Student: This site mixes arginines with exposed tyrosines, histidines and a phenylalanine, spread over loops and strands. How does a nanobody satisfy charges, rings and backbone hydrogen-bonding groups all at once? The target is a Rieske domain-containing protein from Pseudomonadota.

The target sequence is: MNTERLLCALDDLPDGGSRGMLREGLDDRLCVVRQGDDVFVWLNDCPHEHRPMEYRQDRFLSGDGRHIVCYAHSAHFDIRTGRCFAGPCIGQRLTKVPALVANGKVWIPVELPSIFD

The starting nanobody is: QLQLQESGPGLVKPSETLSLTCTVSGGSVTEDEVGWGWIRQPPGKGLEWIGHILYGIGAFYNPSLENRVTISVDTSKNQFSLKLSSVTAADTAVYYCARKEIYDPDSEHRGQGTLVTVSS

A model of the two together, with the target as the first chain:
Amino acid sequence: MNTERLLCALDDLPDGGSRGMLREGLDDRLCVVRQGDDVFVWLNDCPHEHRPMEYRQDRFLSGDGRHIVCYAHSAHFDIRTGRCFAGPCIGQRLTKVPALVANGKVWIPVELPSIFD
Amino acid sequence: QLQLQESGPGLVKPSETLSLTCTVSGGSVTEDEVGWGWIRQPPGKGLEWIGHILYGIGAFYNPSLENRVTISVDTSKNQFSLKLSSVTAADTAVYYCARKEIYDPDSEHRGQGTLVTVSS
Repeated sequence: MNTERLLCALDDLPDGGSRGMLREGLDDRLCVVRQGDDVFVWLNDCPHEHRPMEYRQDRFLSGDGRHIVCYAHSAHFDIRTGRCFAGPCIGQRLTKVPALVANGKVWIPVELPSIFD
Repeated sequence: QLQLQESGPGLVKPSETLSLTCTVSGGSVTEDEVGWGWIRQPPGKGLEWIGHILYGIGAFYNPSLENRVTISVDTSKNQFSLKLSSVTAADTAVYYCARKEIYDPDSEHRGQGTLVTVSS
């Protein structure tokens, strides 16, 4: 039984940019960030109020591309660790979705992490 | 040149509503990707973020204050406001209005601040 699923091709992700994925209604479940051959996948859930982080589709990054941003609290998160370092939720972190990049493809677990873990 | 000016009563009685207005000049409260917000500093304490409003999107608040705070915009006067209900002496602070670009953590522009004292 497969424990991982194909999320996307690496080339589907803008290098130095972000995308939302696994859309449910009006909101994407995942925030996906690409830096070269590295991909960082997070639940699209701001830990402070458990709400989507973007108000424009696919726009998760600060203007310089260096942080993940939640617009509701002007909170900034480290892309690699998911830890909040600016805004009212310092010390909280995003929920990581483990990702494997292999052969130009991005794989994630079939079952996504829970925000209650 | 962008300027932010706080106005409102400097003295508020306990249990009443603290009400402040920020008048914006040299910019527009309808500016995209900008939070128009309120911050306070109680005596001898650090700064506390109260909340902000993004025009066309909505207002978002510090959860510790969420049930007592309202931030709103008056586009005709190019102003935004703070109402904080059911105040106590703990709400005595210097209150600042501020503009911040939501995608730039170093973009904060703060007004001069106004002291509000909650006292009988």

Tutor: We can compare variants, each made from the best design so far, which we call the parent. The structures and binding effects are all computed rather than measured, so they may be mistaken. Numbering runs sequentially along each chain and follows no antibody scheme.

At the start, the binder's CDR1 loop sets D32 and E33 against the target's arginines. CDR2 lies along target Y55, Y71 and A72, while CDR3 reaches target G63, V69 and H76.

Student: Is binding diminished by D to Y at position 104 of the binder?

Tutor: No, it is predicted to be enhanced, and this candidate becomes the parent. The CDR3 aspartate only grazes target H76, whereas tyrosine rests against target G63. Binder I102 also gains packing and a backbone hydrogen bond with target S74, though binder H52 loses its bond to the backbone of target Y71. Glycine leaves its backbone exposed, which may offer a ring a flat resting place.

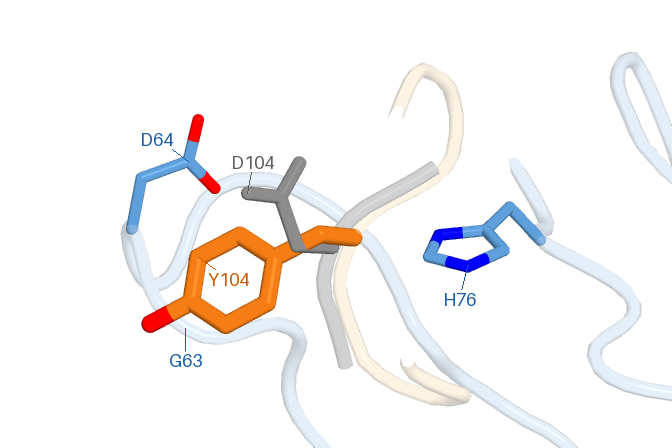
D to Y at position 104, with the old side chain gray, the new one orange, and target G63, D64 and H76 blue. Throughout, dashed lines are the polar contacts of just the one model drawn; a bond that most other predictions lack is treated as absent in the text.

Student: If I drop L to I at position 54 from the panel, do I miss a better binder?

Tutor: No, it is predicted to bind about the same, so L54 stays. In CDR2, leucine just brushes target Y71 and isoleucine packs against it. The two are equally large and similarly nonpolar, and the closer contact brings no evident benefit.

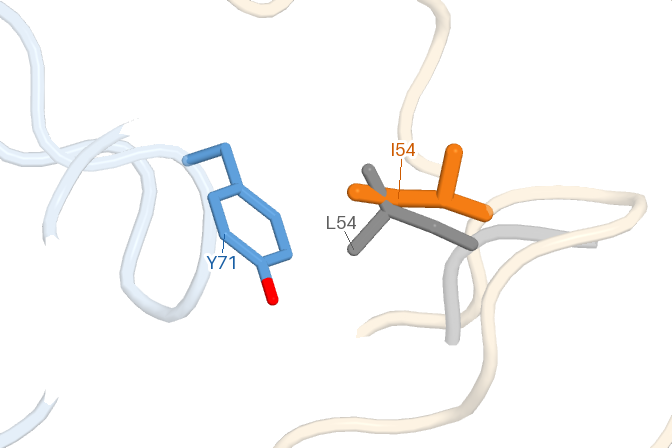
L to I at position 54, beside target Y71.

Student: Is complex formation favoured or disfavoured by F to I at position 60?

Tutor: Disfavoured, in the prediction. This CDR2 phenylalanine covers target R51, Y71 and A72. Isoleucine keeps A72 and picks up target H73 but leaves the other two, and the binder's framework residue W49 loses target P88. A shorter, branched chain probably cannot span the surface that a flat ring does.

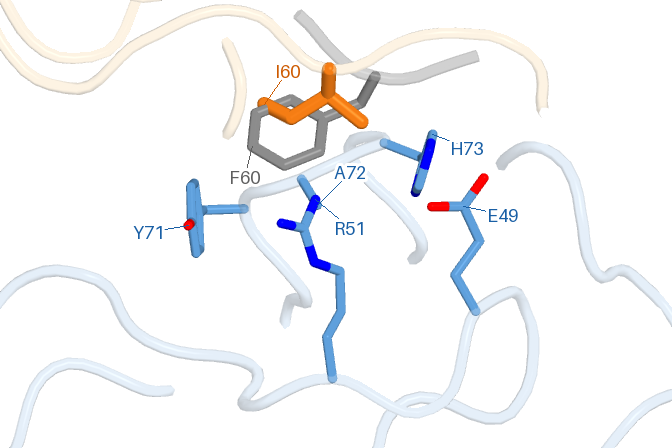
F to I at position 60, with target E49, R51, Y71, A72 and H73.

Student: Quick check on E to W at position 33: gain, loss, or wash?

Tutor: A large predicted loss. The CDR1 glutamate forms salt bridges with target R56 and R59. The tryptophan candidate has no reliable modelled placement, so its contacts are unknown. Replacing the partner of two positive charges with a bulky neutral ring is a plausible cause.

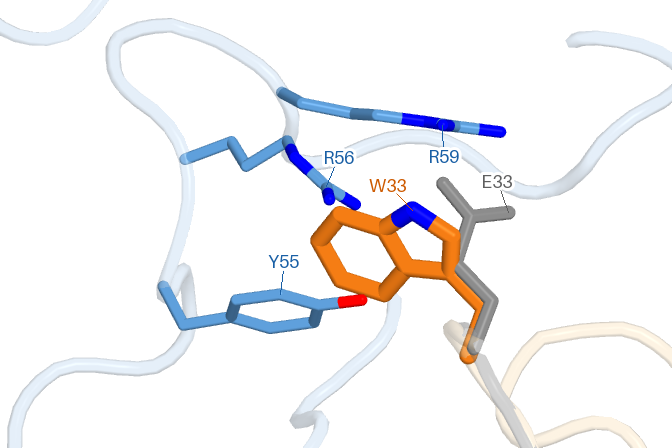
E to W at position 33, laid onto the parent's pose, with target Y55, R56 and R59.

Student: With F to Y at position 60, would the binder hold the target more firmly?

Tutor: No, it is expected to hold about as firmly, and the parent keeps F60. Tyrosine preserves the packing with target R51, Y71 and A72 and adds a hydrogen bond to Y71. Elsewhere, binder E33 and H52 gain contacts while binder I102 loses its hold on target S74. These shifts may cancel, and a hydroxyl must also give up water to make its bond.

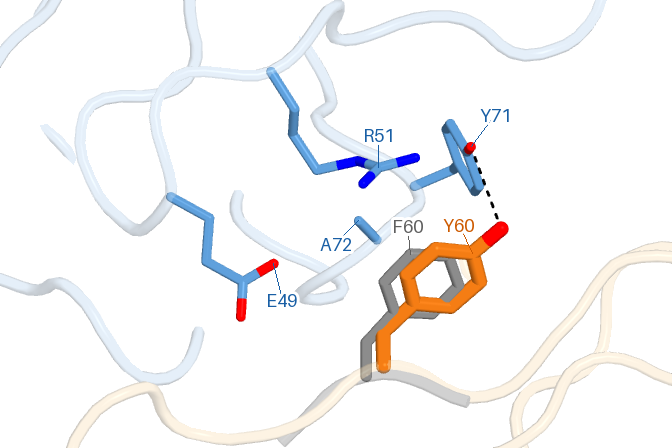
F to Y at position 60, with target E49, R51, Y71 and A72.

Student: What happens to binding with Y to N at position 103?

Tutor: Predicted binding gets much weaker. This CDR3 tyrosine nestles among target Y55, R59, S62 and V69, and its backbone hydrogen-bonds to the backbone of target G63. With asparagine, the binder cannot be positioned with confidence. A small amide probably leaves much of that space unfilled.

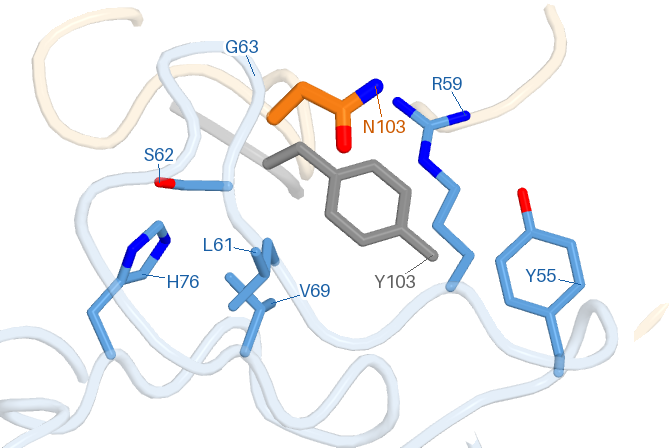
Y to N at position 103, laid onto the parent's pose, with target residues including Y55, R59, S62 and V69.

Student: Is binding diminished by Y to D at position 103?

Tutor: Yes, greatly, according to the prediction, and no dependable pose emerges. Aspartate lacks the ring that meets target Y55 and V69. Although target R59 is nearby, offering it a negative charge apparently cannot replace that packing.

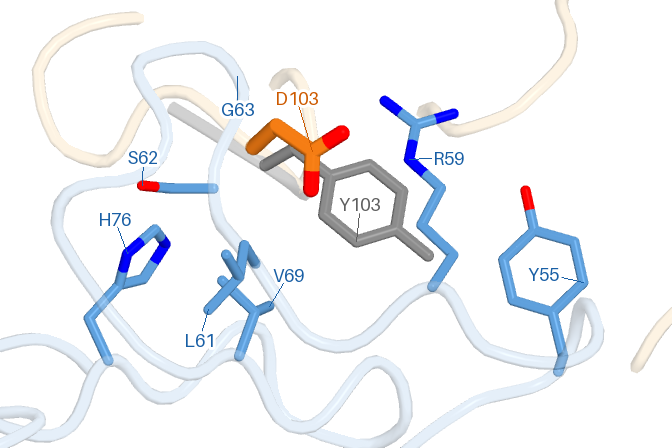
Y to D at position 103, laid onto the parent's pose, with target residues including Y55, R59 and V69.

Student: Suppose I leave out Y to S at position 103. Am I passing over a better binder?

Tutor: No, computed binding declines sharply, and the arrangement of the complex is again uncertain. Serine keeps a hydroxyl but has little of tyrosine's reach. It could in principle make the same backbone bond to target G63, which suggests that the side chain is needed to seat this part of the loop.

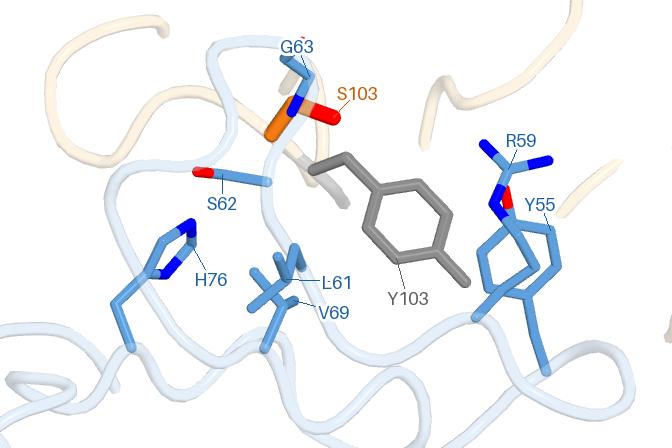
Y to S at position 103, with target residues including Y55, S62, G63 and V69.

Student: Does I to E at position 57 favour or disfavour the complex?

Tutor: It disfavours the modelled complex. Both side chains lie against target Y55 from CDR2, but the surroundings shift. Binder E33, H52 and L54 gain contacts, while binder K100 loses packing with target S74, and binder I102 loses packing with target Y71 and its bond to S74. A carboxylate is costly to remove from water, so it may suit this aromatic patch less than isoleucine does.

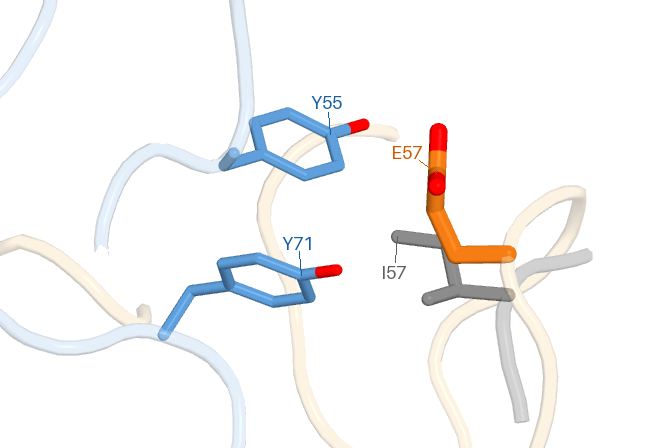
I to E at position 57, with target Y55 and Y71.

Student: And K to L at position 100: gain, loss, or wash?

Tutor: A predicted loss. The CDR3 lysine leans on target S74, which leucine hardly reaches. A long, flexible chain with a polar tip may be a better neighbour for the serine hydroxyl than a branched hydrocarbon is.

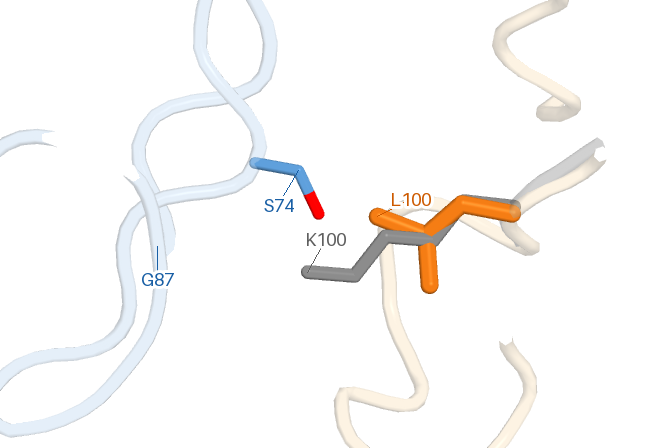
K to L at position 100, with target S74 and G87.

Student: Would Y to R at position 104 give a firmer hold?

Tutor: No, the predicted hold is far less firm. Tyrosine's contact with target G63 goes, and arginine only skims target H76. Binder K100 gains a hydrogen bond to target S74, but binder I102 loses both its packing and its backbone bond there. In this parent, the tyrosine may help keep the neighbouring loop residues in place.

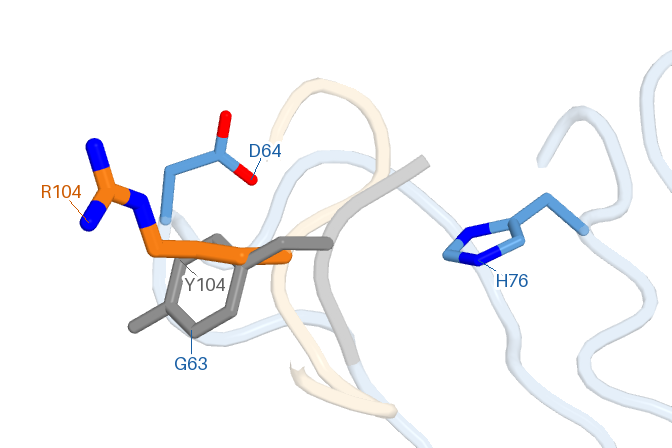
Y to R at position 104, with target G63, D64 and H76.

Student: What happens if we go with G to H at position 35?

Tutor: Predicted binding improves, and H35 joins Y104 in the parent. Glycine at this CDR1 position makes no lasting target contact. Histidine hydrogen-bonds to the backbone of target Y71 and packs against target H73, so it plausibly fills a vacancy while satisfying a polar group.

Binder E33 also gains a backbone bond to target Y55, and binder L54 settles against target Y55 and Y71. Binder W49 and K100 lose packing with target P88 and S74 respectively, while binder E66 no longer sits near the like charge of target E49. The benefit may therefore extend beyond the histidine's own contacts.

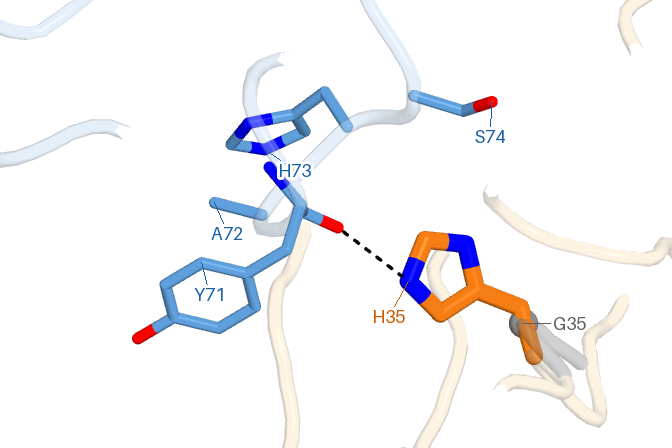
G to H at position 35, with target Y71, A72, H73 and S74.

Student: Does E to I at position 33 diminish binding?

Tutor: Yes, the predicted drop is large. In this parent, glutamate has a salt bridge to target R59 and a backbone bond to target Y55. Isoleucine yields no trustworthy pose. Since both it and the much larger tryptophan fare badly, the missing charge is a likelier shared cause than bulk alone.

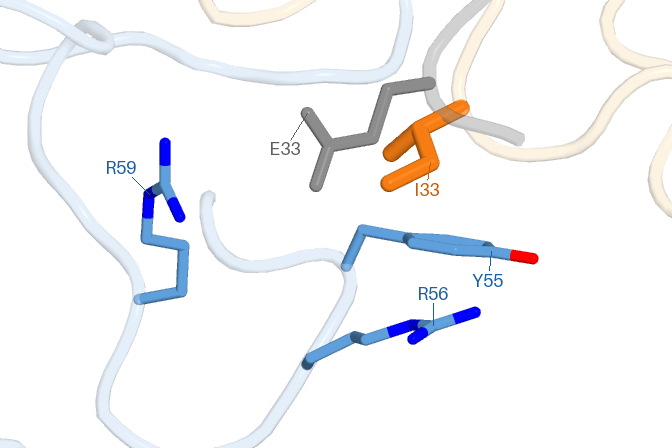
E to I at position 33, with target Y55, R56 and R59.

Student: Would dropping P to L at position 105 mean missing a better binder?

Tutor: Yes, it is predicted to bind better, so L105 is carried forward. Proline in CDR3 contacts target H76, while leucine reaches both H76 and target F85. Binder F60 also regains contact with target R51. The longer nonpolar chain probably covers more of the rings on the target's strands, though freeing the backbone from proline could contribute too.

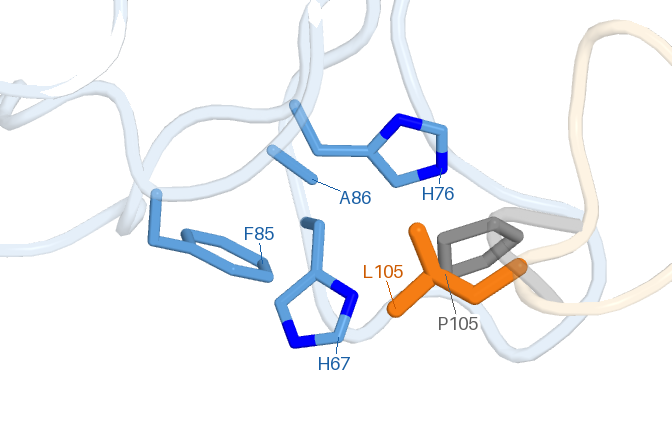
P to L at position 105, with target H67, H76, F85 and A86.

Student: Is the complex favoured or disfavoured by L to W at position 54?

Tutor: Strongly disfavoured, as modelled. Tryptophan touches target Y55 and Y71 just as leucine does, but binder D32 and E33 both lose their hydrogen bonds to Y55. Given that isoleucine is tolerated in an earlier parent, the likely trouble is size, with the large ring disturbing how CDR1 meets that tyrosine.

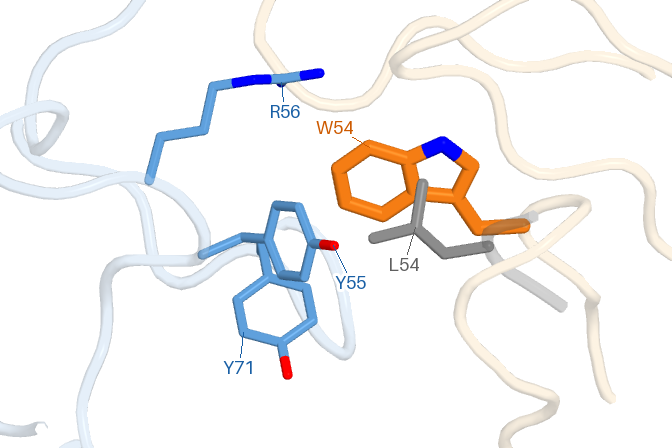
L to W at position 54, with target Y55, R56 and Y71.

Student: A quick check on Y to R at position 104 in the current parent: gain, loss, or wash?

Tutor: A predicted wash, so Y104 stays. Arginine again trades packing at target G63 for a glancing contact with target H76, and binder F60 loses target R51. This time, binder I102 keeps its bond to target S74. With H35 and L105 present, the loop may depend less on the tyrosine, though neither can be singled out. A mutation's cost can change with its parent.

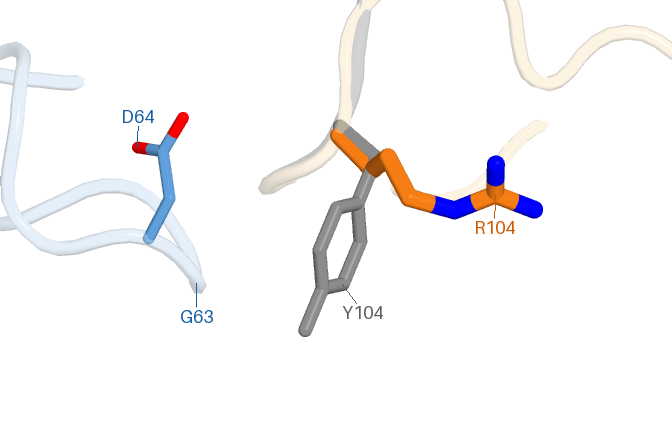
Y to R at position 104, with target G63 and D64.

Student: Would the binder grip more firmly with Y to W at position 103?

Tutor: No, far less firmly, by the prediction. Yet tryptophan keeps tyrosine's packing with target Y55, R59, S62 and V69, as well as the backbone bond to target G63. The contacts do not explain this result, but being aromatic is evidently not enough here.

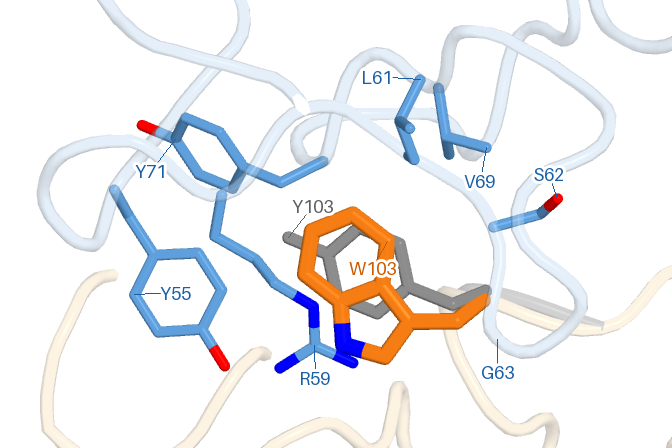
Y to W at position 103, with target residues including Y55, R59, S62, G63 and V69.

Student: What does E to T at position 101 do to binding?

Tutor: It is computed to get much weaker. Both residues make only marginal contact with target S74. Elsewhere, binder E33 swaps its backbone bond to target Y55 for packing, binder I57 loses target Y71, and binder F60 loses target R51. The glutamate may act indirectly, supporting the shape of CDR3 and thus how the whole binder sits.

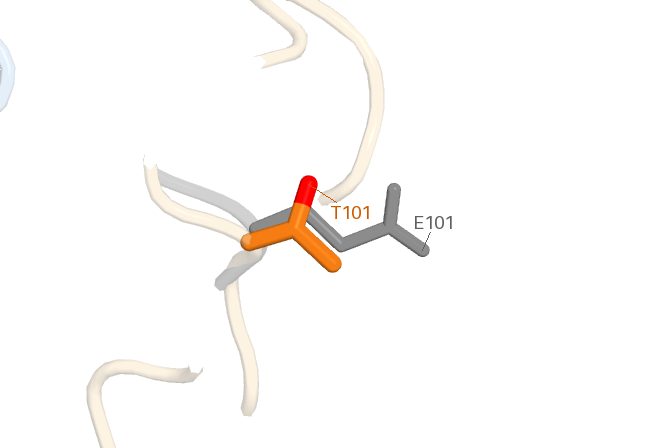
E to T at position 101, with no target residue close enough to be drawn.

Student: Is binding diminished by F to Y at position 60 in this parent?

Tutor: No, predicted binding is about the same, and F60 stays. Both rings cover target R51, Y71, A72 and H73, and tyrosine adds its hydrogen bond to Y71. As before, the ring seems to matter more than the hydroxyl.

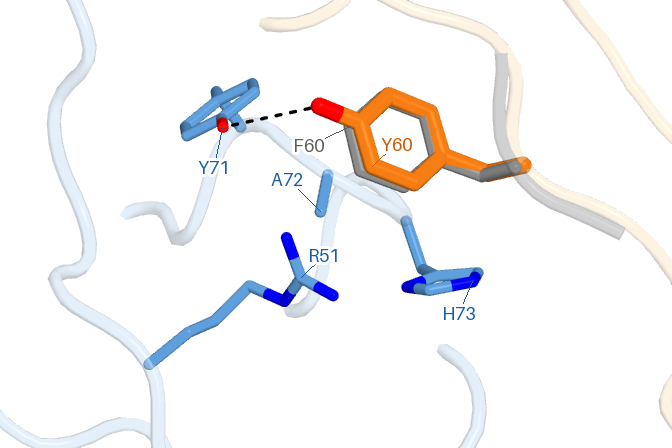
F to Y at position 60, with target R51, Y71, A72 and H73.

Student: Which candidate comes out best overall?

Tutor: The one combining G to H at position 35, D to Y at position 104 and P to L at position 105. It is predicted to bind far better than the starting nanobody, and its interface is modelled with confidence.

Its sequence is: QLQLQESGPGLVKPSETLSLTCTVSGGSVTEDEVHWGWIRQPPGKGLEWIGHILYGIGAFYNPSLENRVTISVDTSKNQFSLKLSSVTAADTAVYYCARKEIYYLDSEHRGQGTLVTVSS

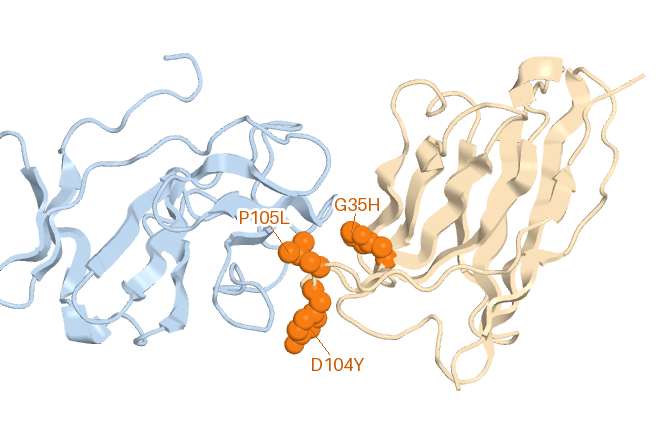
The whole final complex, with the target pale blue, the binder pale orange, and the side chains that differ from the start as orange spheres.

Student: So what does this target want from a binder?

Tutor: The predictions favour two anchors on the binder: glutamate at 33, facing target R56 and R59, and tyrosine at 103, among target Y55, R59, S62 and V69. Around them, they favour histidine at 35 to meet the backbone of target Y71 and the ring of H73, and leucine at 105 to cover target H76 and F85. Tyrosine at 104 suits target G63, though its importance depends on the parent.

In CDR2, they favour medium-sized nonpolar chains at 54 and 57 against the target's two tyrosines, and either phenylalanine or tyrosine at 60. Binder K100 and E101 are worth keeping despite their limited direct contact.

For predicted binding, the things to avoid are a hydrophobic residue at 33, tryptophan at 54, an acid at 57, loss of the ring at 60, and either a small polar residue or tryptophan at 103.